Substitutions in a minibinder against molybdopterin-guanine dinucleotide biosynthesis protein A

The target is bacterial molybdopterin-guanine dinucleotide biosynthesis protein A.

Target sequence: MRWVKGVKCLEEYVLELCFDNGERRRVDLRPHLSGEIFEPLKDVQYFRQVVVNTDIDTIVWPNNADFSPDFLYEISESLTEVAKPAKNNN

Starting binder: LREEVRRKLEEFEASREPGGPEIDALWENKKQNVRRHIEAGEKEYATGSPEEQEEVVREVVRVIEKRAKLYLQIVAEIRAAQ

Predicted starting complex, target first:
């Protein structure tokens, strides 16, 4: 099981997450904003208000919407190795 | 998955608070996230040694308890704002 330790908004609906195992991962949440509680998150300014709640070790928004940290890990992609390929456009 | 986790899940599901659309939407979000956490625990349990299996059970129980407590706290805050 994974826990989110840090969050940073990279782009519209795209976050960088730092997990308990030291991995940095990129997640695009645009496809996952279905459901009534997620409707405010479609406003980019509201989406950017995301924080880590250290009691449950995941990201939350001001309306108390959250995502499972294990789900976030499953749908994210590693940034730990991305820095090497992005340099060369390989 | 151990009976202890199932009992904690049943306790969480029984704690659902009735309310309007906001509380119903909160419940669906929290229920889905608890189920996701249990699924992650099941994957680790299936491949774990007996010691790892015991650790997974304790961890899943702890998470359910924390999320149930937070859920009720948020419900109380919503109701206080009405």
């Amino acid at each position: 099981m994974r826990w989110v330790k840090g969050v940073k908004c990279l782009e519209e609906y795209v976050l960088e997450l730092c997990f308990d195992n030291g991995e940095r991962r990129r997640v695009d949440l645009r496809p996952h904003l279905s459901g009534e509680i997620f409707e405010p998150l479609k406003d980019v300014q509201y989406f950017r208000q995301v924080v880590v709640n250290t009691d449950i070790d995941t990201i939350v928004w001001p309306n108390n919407a959250d995502f499972s940290p294990d789900f976030l890990y499953e749908i994210s992609e590693s940034l730990t190795e991305v820095a090497k390929p992005a340099k060369n456009n390989n | 998955l151990r009976e202890e986790v199932r009992r904690k899940l049943e306790e969480f599901e029984a704690s659902r608070e009735p309310g309007g659309p906001e509380i119903d939407a909160l419940w669906e979000n929290k229920k889905q996230n608890v189920r996701r956490h249990i699924e992650a625990g099941e994957k680790e349990y299936a491949t774990g040694s007996p010691e790892e299996q015991e650790e997974v059970v304790r961890e899943v129980v702890r998470v359910i308890e924390k999320r149930a407590k937070l859920y009720l706290q948020i419900v109380a805050e919503i109701r206080a704002a009405q």

All structures and effects on binding described here are computed predictions, not measurements.

The first variant combines N29→A, L70→M and I74→R, and is predicted to bind far more weakly than the start. In the binder's second helix, N29 rests against target I37 and hydrogen bonds to the backbone of target D66; alanine does neither. In the third helix, M70 and R74 make new contacts around target N63 and N64, evidently too little to compensate. The start remains the running best.

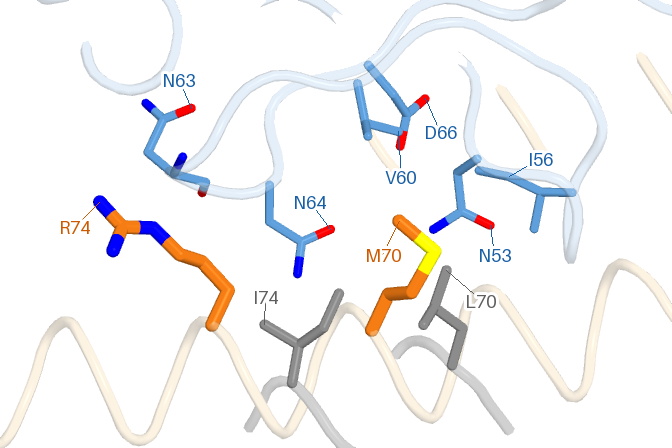
L70→M and I74→R near target I56, N63 and N64, with old side chains gray, new ones orange and target residues blue. Dashes in these pictures mark polar contacts in a single prediction; only those that persist from model to model count as bonds in the text.

Together, A25→T, R36→Y, V60→I and K66→N are expected to hurt. Binder T25 adds a hydrogen bond to target E36, and Y36 and I60 keep their predecessors' partners, while binder E59 leaves target W3. These small shifts identify no clear cause, and the set is dropped.

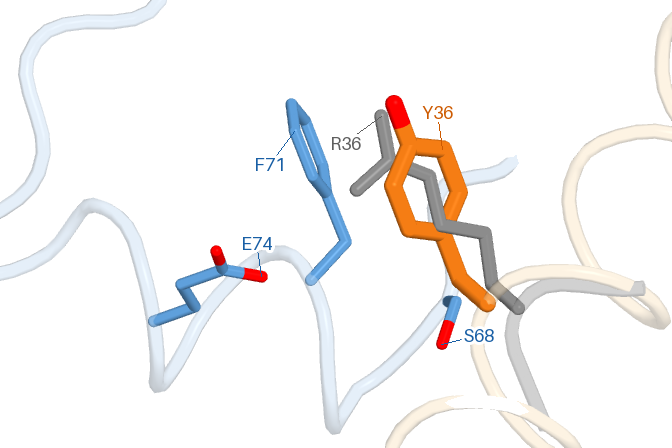
R36→Y beside target S68, F71 and E74.

With V63→T alone, predicted affinity rises. The valine, in the third helix, has no stable partner on the target, whereas the similarly sized but more polar threonine meets target W3. That contact may explain the gain, and this variant becomes the running best.

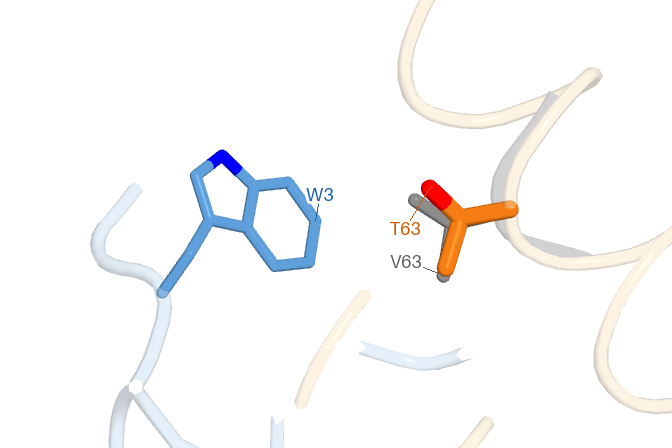
V63→T with target W3.

Adding R7→E, E13→L and L70→N leaves predicted binding about level. The two first-helix positions lie outside the interface. Binder N70 sits against target I56 as leucine did, and binder R67 gains a hydrogen bond to that residue's backbone, with no net benefit. None is kept.

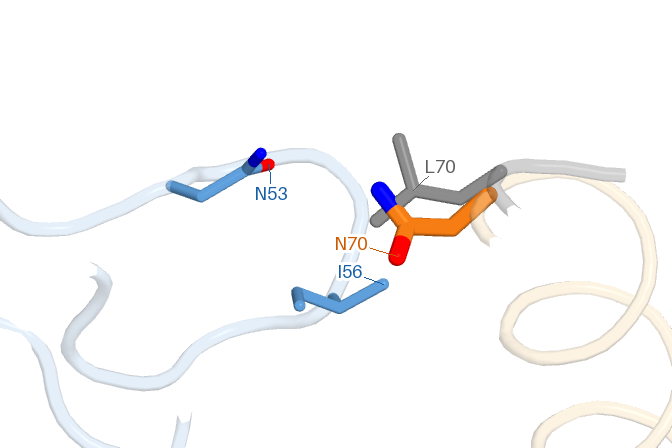
L70→N near target N53 and I56.

The modelled interaction gets much weaker with N33→Y, V56→I and E59→P. Binder N33 hydrogen bonds to the backbones of target D66 and S68 and to the D66 side chain. Tyrosine reaches the backbone of target I56 instead, abandoning a network well suited to a small amide. Proline also removes position 59's contacts with target M1 and W3 and may distort the third helix, so either could be responsible. The variant is discarded.

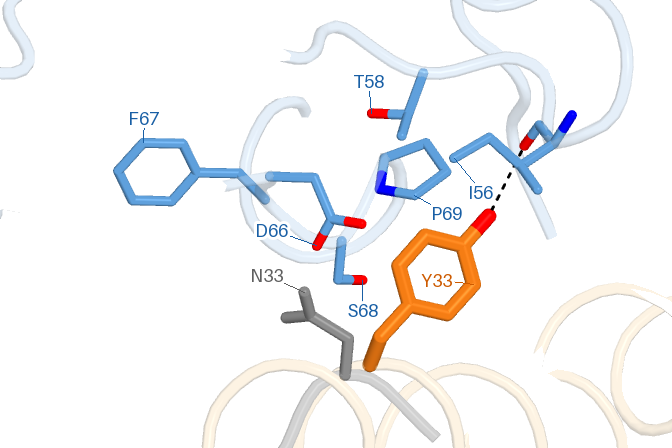
N33→Y among target I56, T58, D66, F67, S68 and P69.

The combination E13→L, H37→A, E59→Q and A80→R is predicted to improve binding. Binder H37 leans on target W3, whereas alanine only grazes target M1 and D70. Binder Q59 keeps target W3 but releases M1, which binder V56 now meets, and binder T63 loses its W3 contact. Positions 13 and 80 stay off the target. Repacking around the target's N-terminus is a plausible explanation, though no substitution is isolated. All four enter the running best.

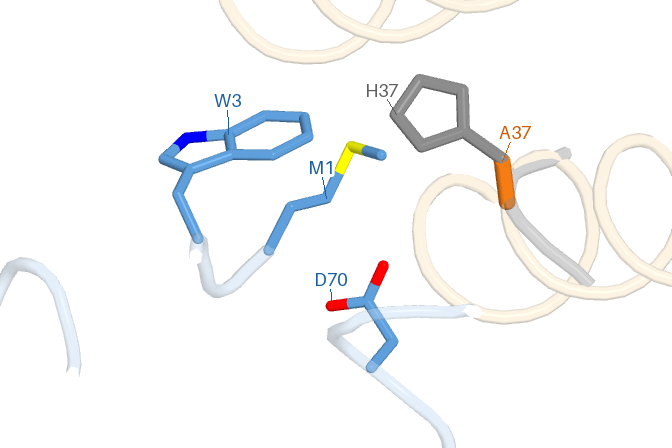
H37→A with target M1, W3 and D70.

R35→L makes essentially no difference to predicted affinity. Although it lies in the second helix, between interface positions, neither side chain engages the target consistently. Arginine stays.

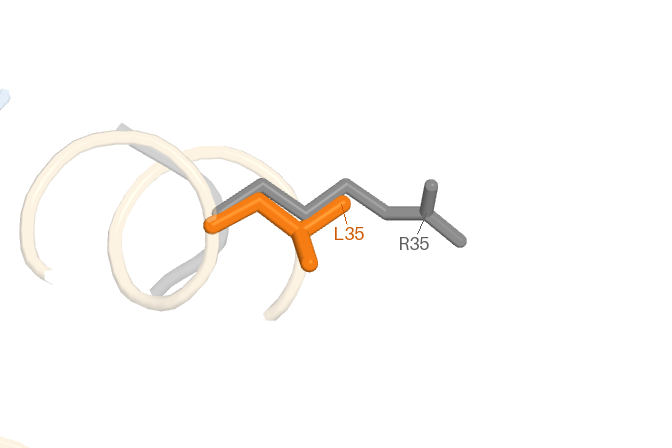
R35→L, with no target residue near enough to show.

Predicted affinity falls sharply with A37→G, G41→V and I74→A. The new valine contacts target M1 while binder E44 and V56 stop nestling against it, suggesting that added bulk displaces the methionine. Glycine may also loosen the second helix, and A74 offers target N64 less surface. The running best is unchanged.

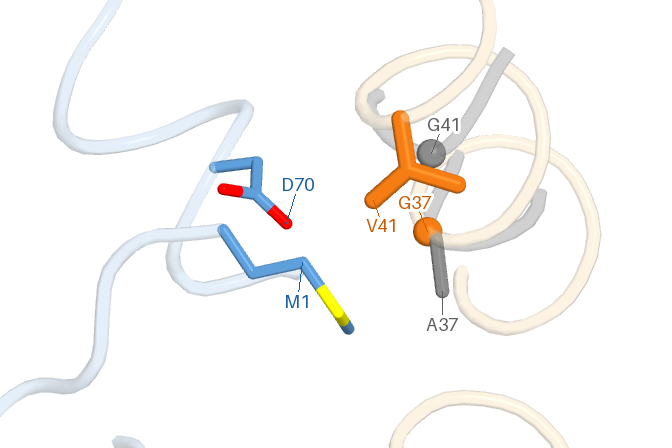
A37→G and G41→V beside target M1 and D70.

A variant with N29→T, R36→A and G41→T is expected to hurt binding badly. Binder T29 touches target F38 in place of I37 and lacks the hydrogen bond to the target D66 backbone. Alanine is too short to cover target S68 and F71 as R36 did, and binder V56 again parts from target M1. These losses cannot be separated, and nothing carries forward.

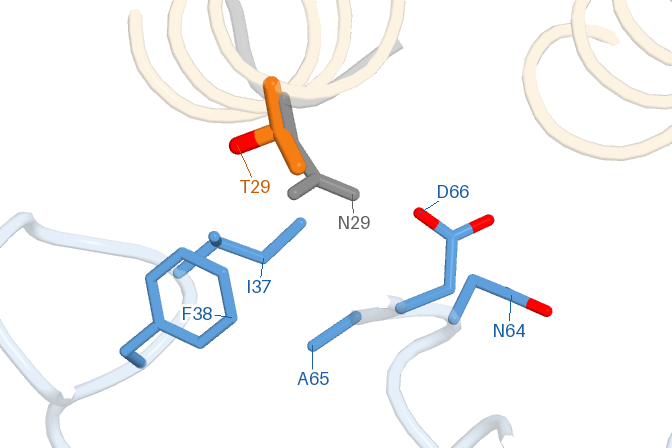
N29→T near target I37, F38 and D66.

N33→D, R36→K, R67→H and L70→K are predicted to impair binding severely. The binder can no longer be placed reliably, so its new contacts are unknown. Chemically, the set puts a negative charge beside target D66 while removing the arginine that paired with it, which is likely unfavorable. It is rejected.

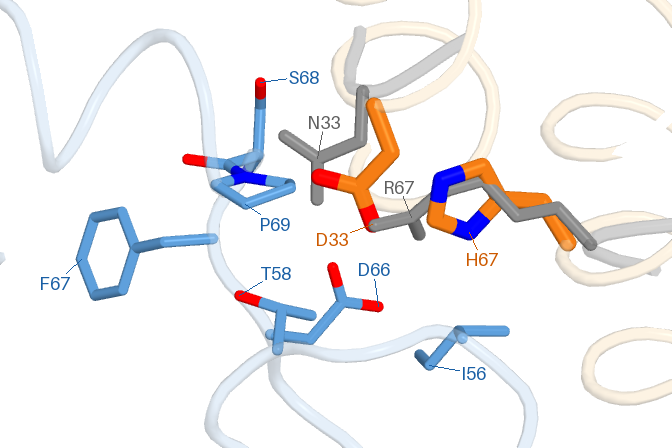
N33→D and R67→H laid onto the earlier design's pose, near target I56, D66, F67 and S68.

With G48→A, the modelled interaction holds roughly steady. This binder loop position has no lasting target contact as either residue. Binder E44 and V56 lose their packing against target M1, so that loss alone need not be costly. Glycine is retained.

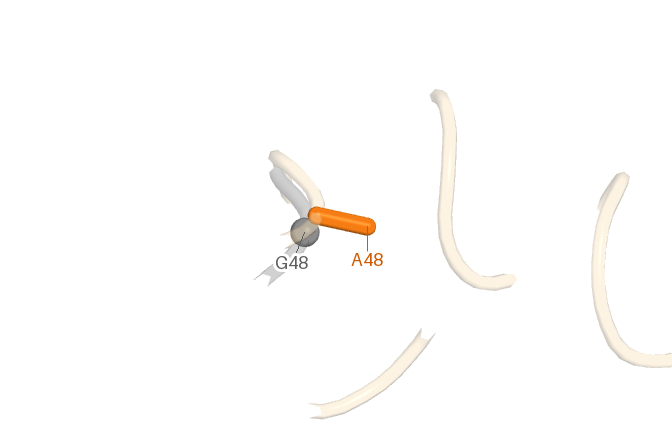
G48→A, with no target residue within drawing range.

The variant carrying Q32→E, L70→N and Q73→R is predicted to bind more tightly. Binder Q73 had no regular partner, but the longer, positively charged arginine forms a salt bridge with target D55. Binder N70 preserves the contact with target I56, and E32 stays out of the interface. Since L70→N appeared earlier in a neutral set, the bridge is the likeliest explanation, though it is not tested alone. This becomes the running best.

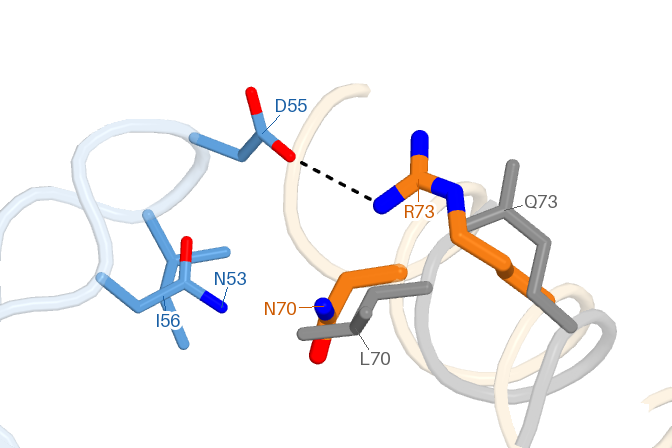
L70→N and Q73→R with target N53, D55 and I56.

L9→F, E17→Q and K43→R leave predicted affinity much as it was. Binder R43 gains a salt bridge to target E74, while the other two remain clear of the target. A new charge pair may only repay the cost of shedding water. The set is not adopted.

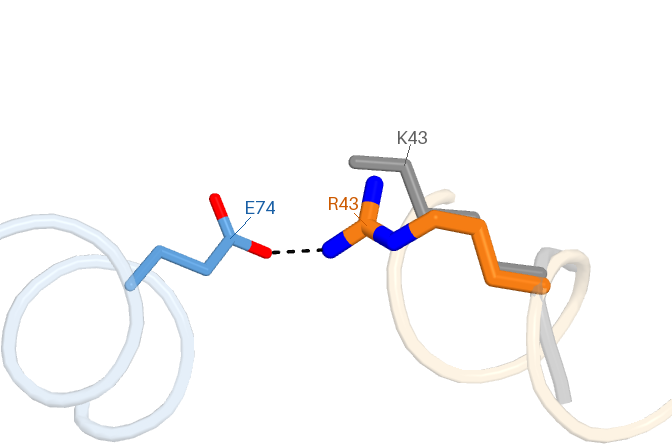
K43→R and target E74.

Pairing K43→R with E32→R and R79→K is also expected to be neutral. The bridge to target E74 returns, binder R32 just brushes target S34 and F38, and K79 finds no partner. The running best stands.

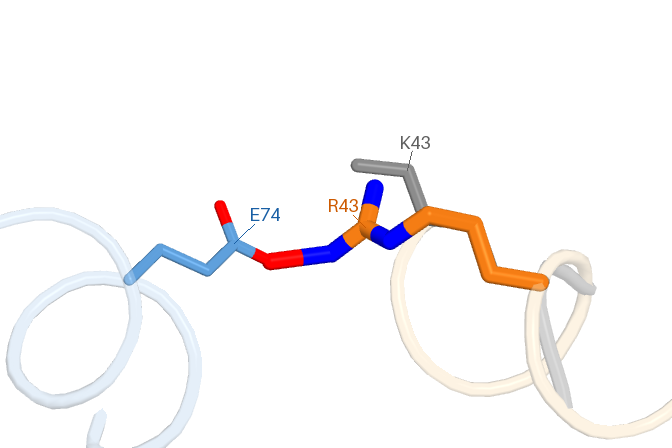
K43→R in this variant, beside target E74.

K30→Q has little effect on predicted binding. The lysine bonds to the backbone of target N64 and forms a salt bridge with target D66; glutamine replaces these with a hydrogen bond to D66. The bridge from binder R73 to target D55 also disappears, a caution against treating it as essential. Lysine stays.

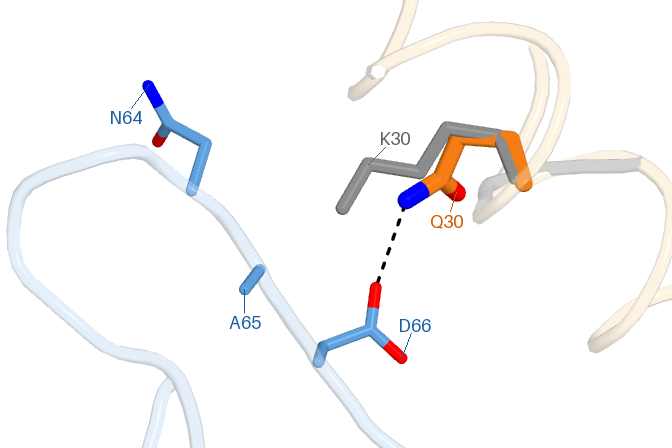
K30→Q next to target N64, A65 and D66.

With L26→M, A37→H, V60→I and R67→L, the modelled interaction gets weaker. Binder L67 still meets target I56 but cannot pair with D66, and binder K30 and N33 lose hydrogen bonds to the backbone of that target loop. This seems to outweigh the new contacts of binder M26 with target I37 and N64, and of binder H37 with target M1, W3 and D70. The variant is set aside.

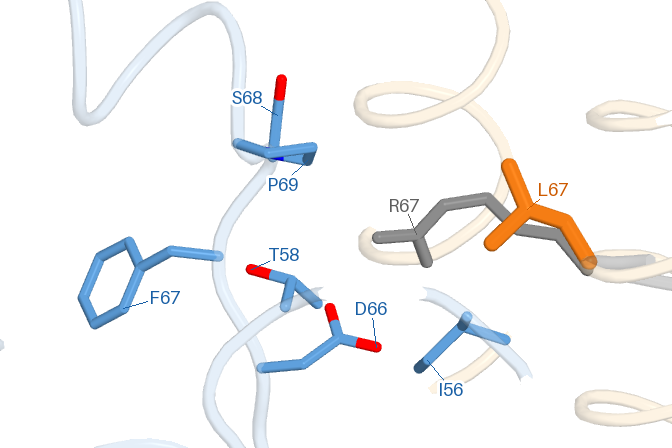
R67→L near target I56, T58, D66 and F67.

N70→R on its own is predicted to bind far more weakly. Arginine keeps the contact with target I56 and adds a hydrogen bond to target N64. Meanwhile binder R73 loses target D55, whose backbone now bonds to binder K66. That bridge was lost harmlessly with K30→Q, so the contacts do not fully explain the drop; crowding of positive charge between binder R67 and R73 may contribute. Asparagine is kept.

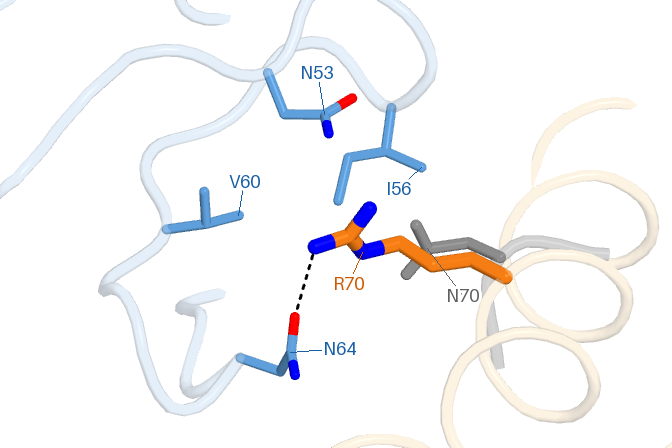
N70→R among target N53, I56, V60 and N64.

The overall best design carries E13→L, Q32→E, H37→A, E59→Q, V63→T, L70→N, Q73→R and A80→R. It is predicted to bind far more tightly than the start, with a confidently modelled interface.

Final binder: LREEVRRKLEEFLASREPGGPEIDALWENKKENVRRAIEAGEKEYATGSPEEQEEVVRQVVRTIEKRAKNYLRIVAEIRRAQ

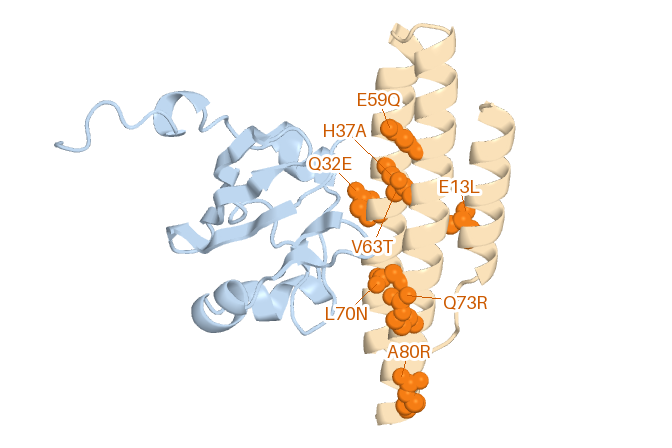
The whole final complex, with the target pale blue, the binder pale orange and side chains that differ from the start as orange spheres.

The predictions favor a binder that meets the target's N64 to S68 loop with polar side chains. That means asparagines at binder positions 29 and 33 to bond with its backbone, arginine at 67 to pair with target D66, and a hydrogen-bond donor, lysine or glutamine, at 30. Around this center, binder R36 covers target S68 and F71, A40 meets target D70, and I74 lies against target N64. Asparagine or leucine at binder position 70 suits target I56, and arginine at 73 can reach target D55. Target M1 is held by binder E44, V56 and V60, with alanine at 37 and glycine at 41 apparently leaving it room. Threonine is favored over valine at binder position 63, although its contact does not persist.

The clearest thing to avoid is arginine at binder position 70. The predictions also disfavor every variant that replaces binder N29, N33, R36, G41, V60, R67 or I74, though those substitutions always come in combination with others. Extra contacts at the rim, such as a salt bridge to target E74, bring no evident predicted gain.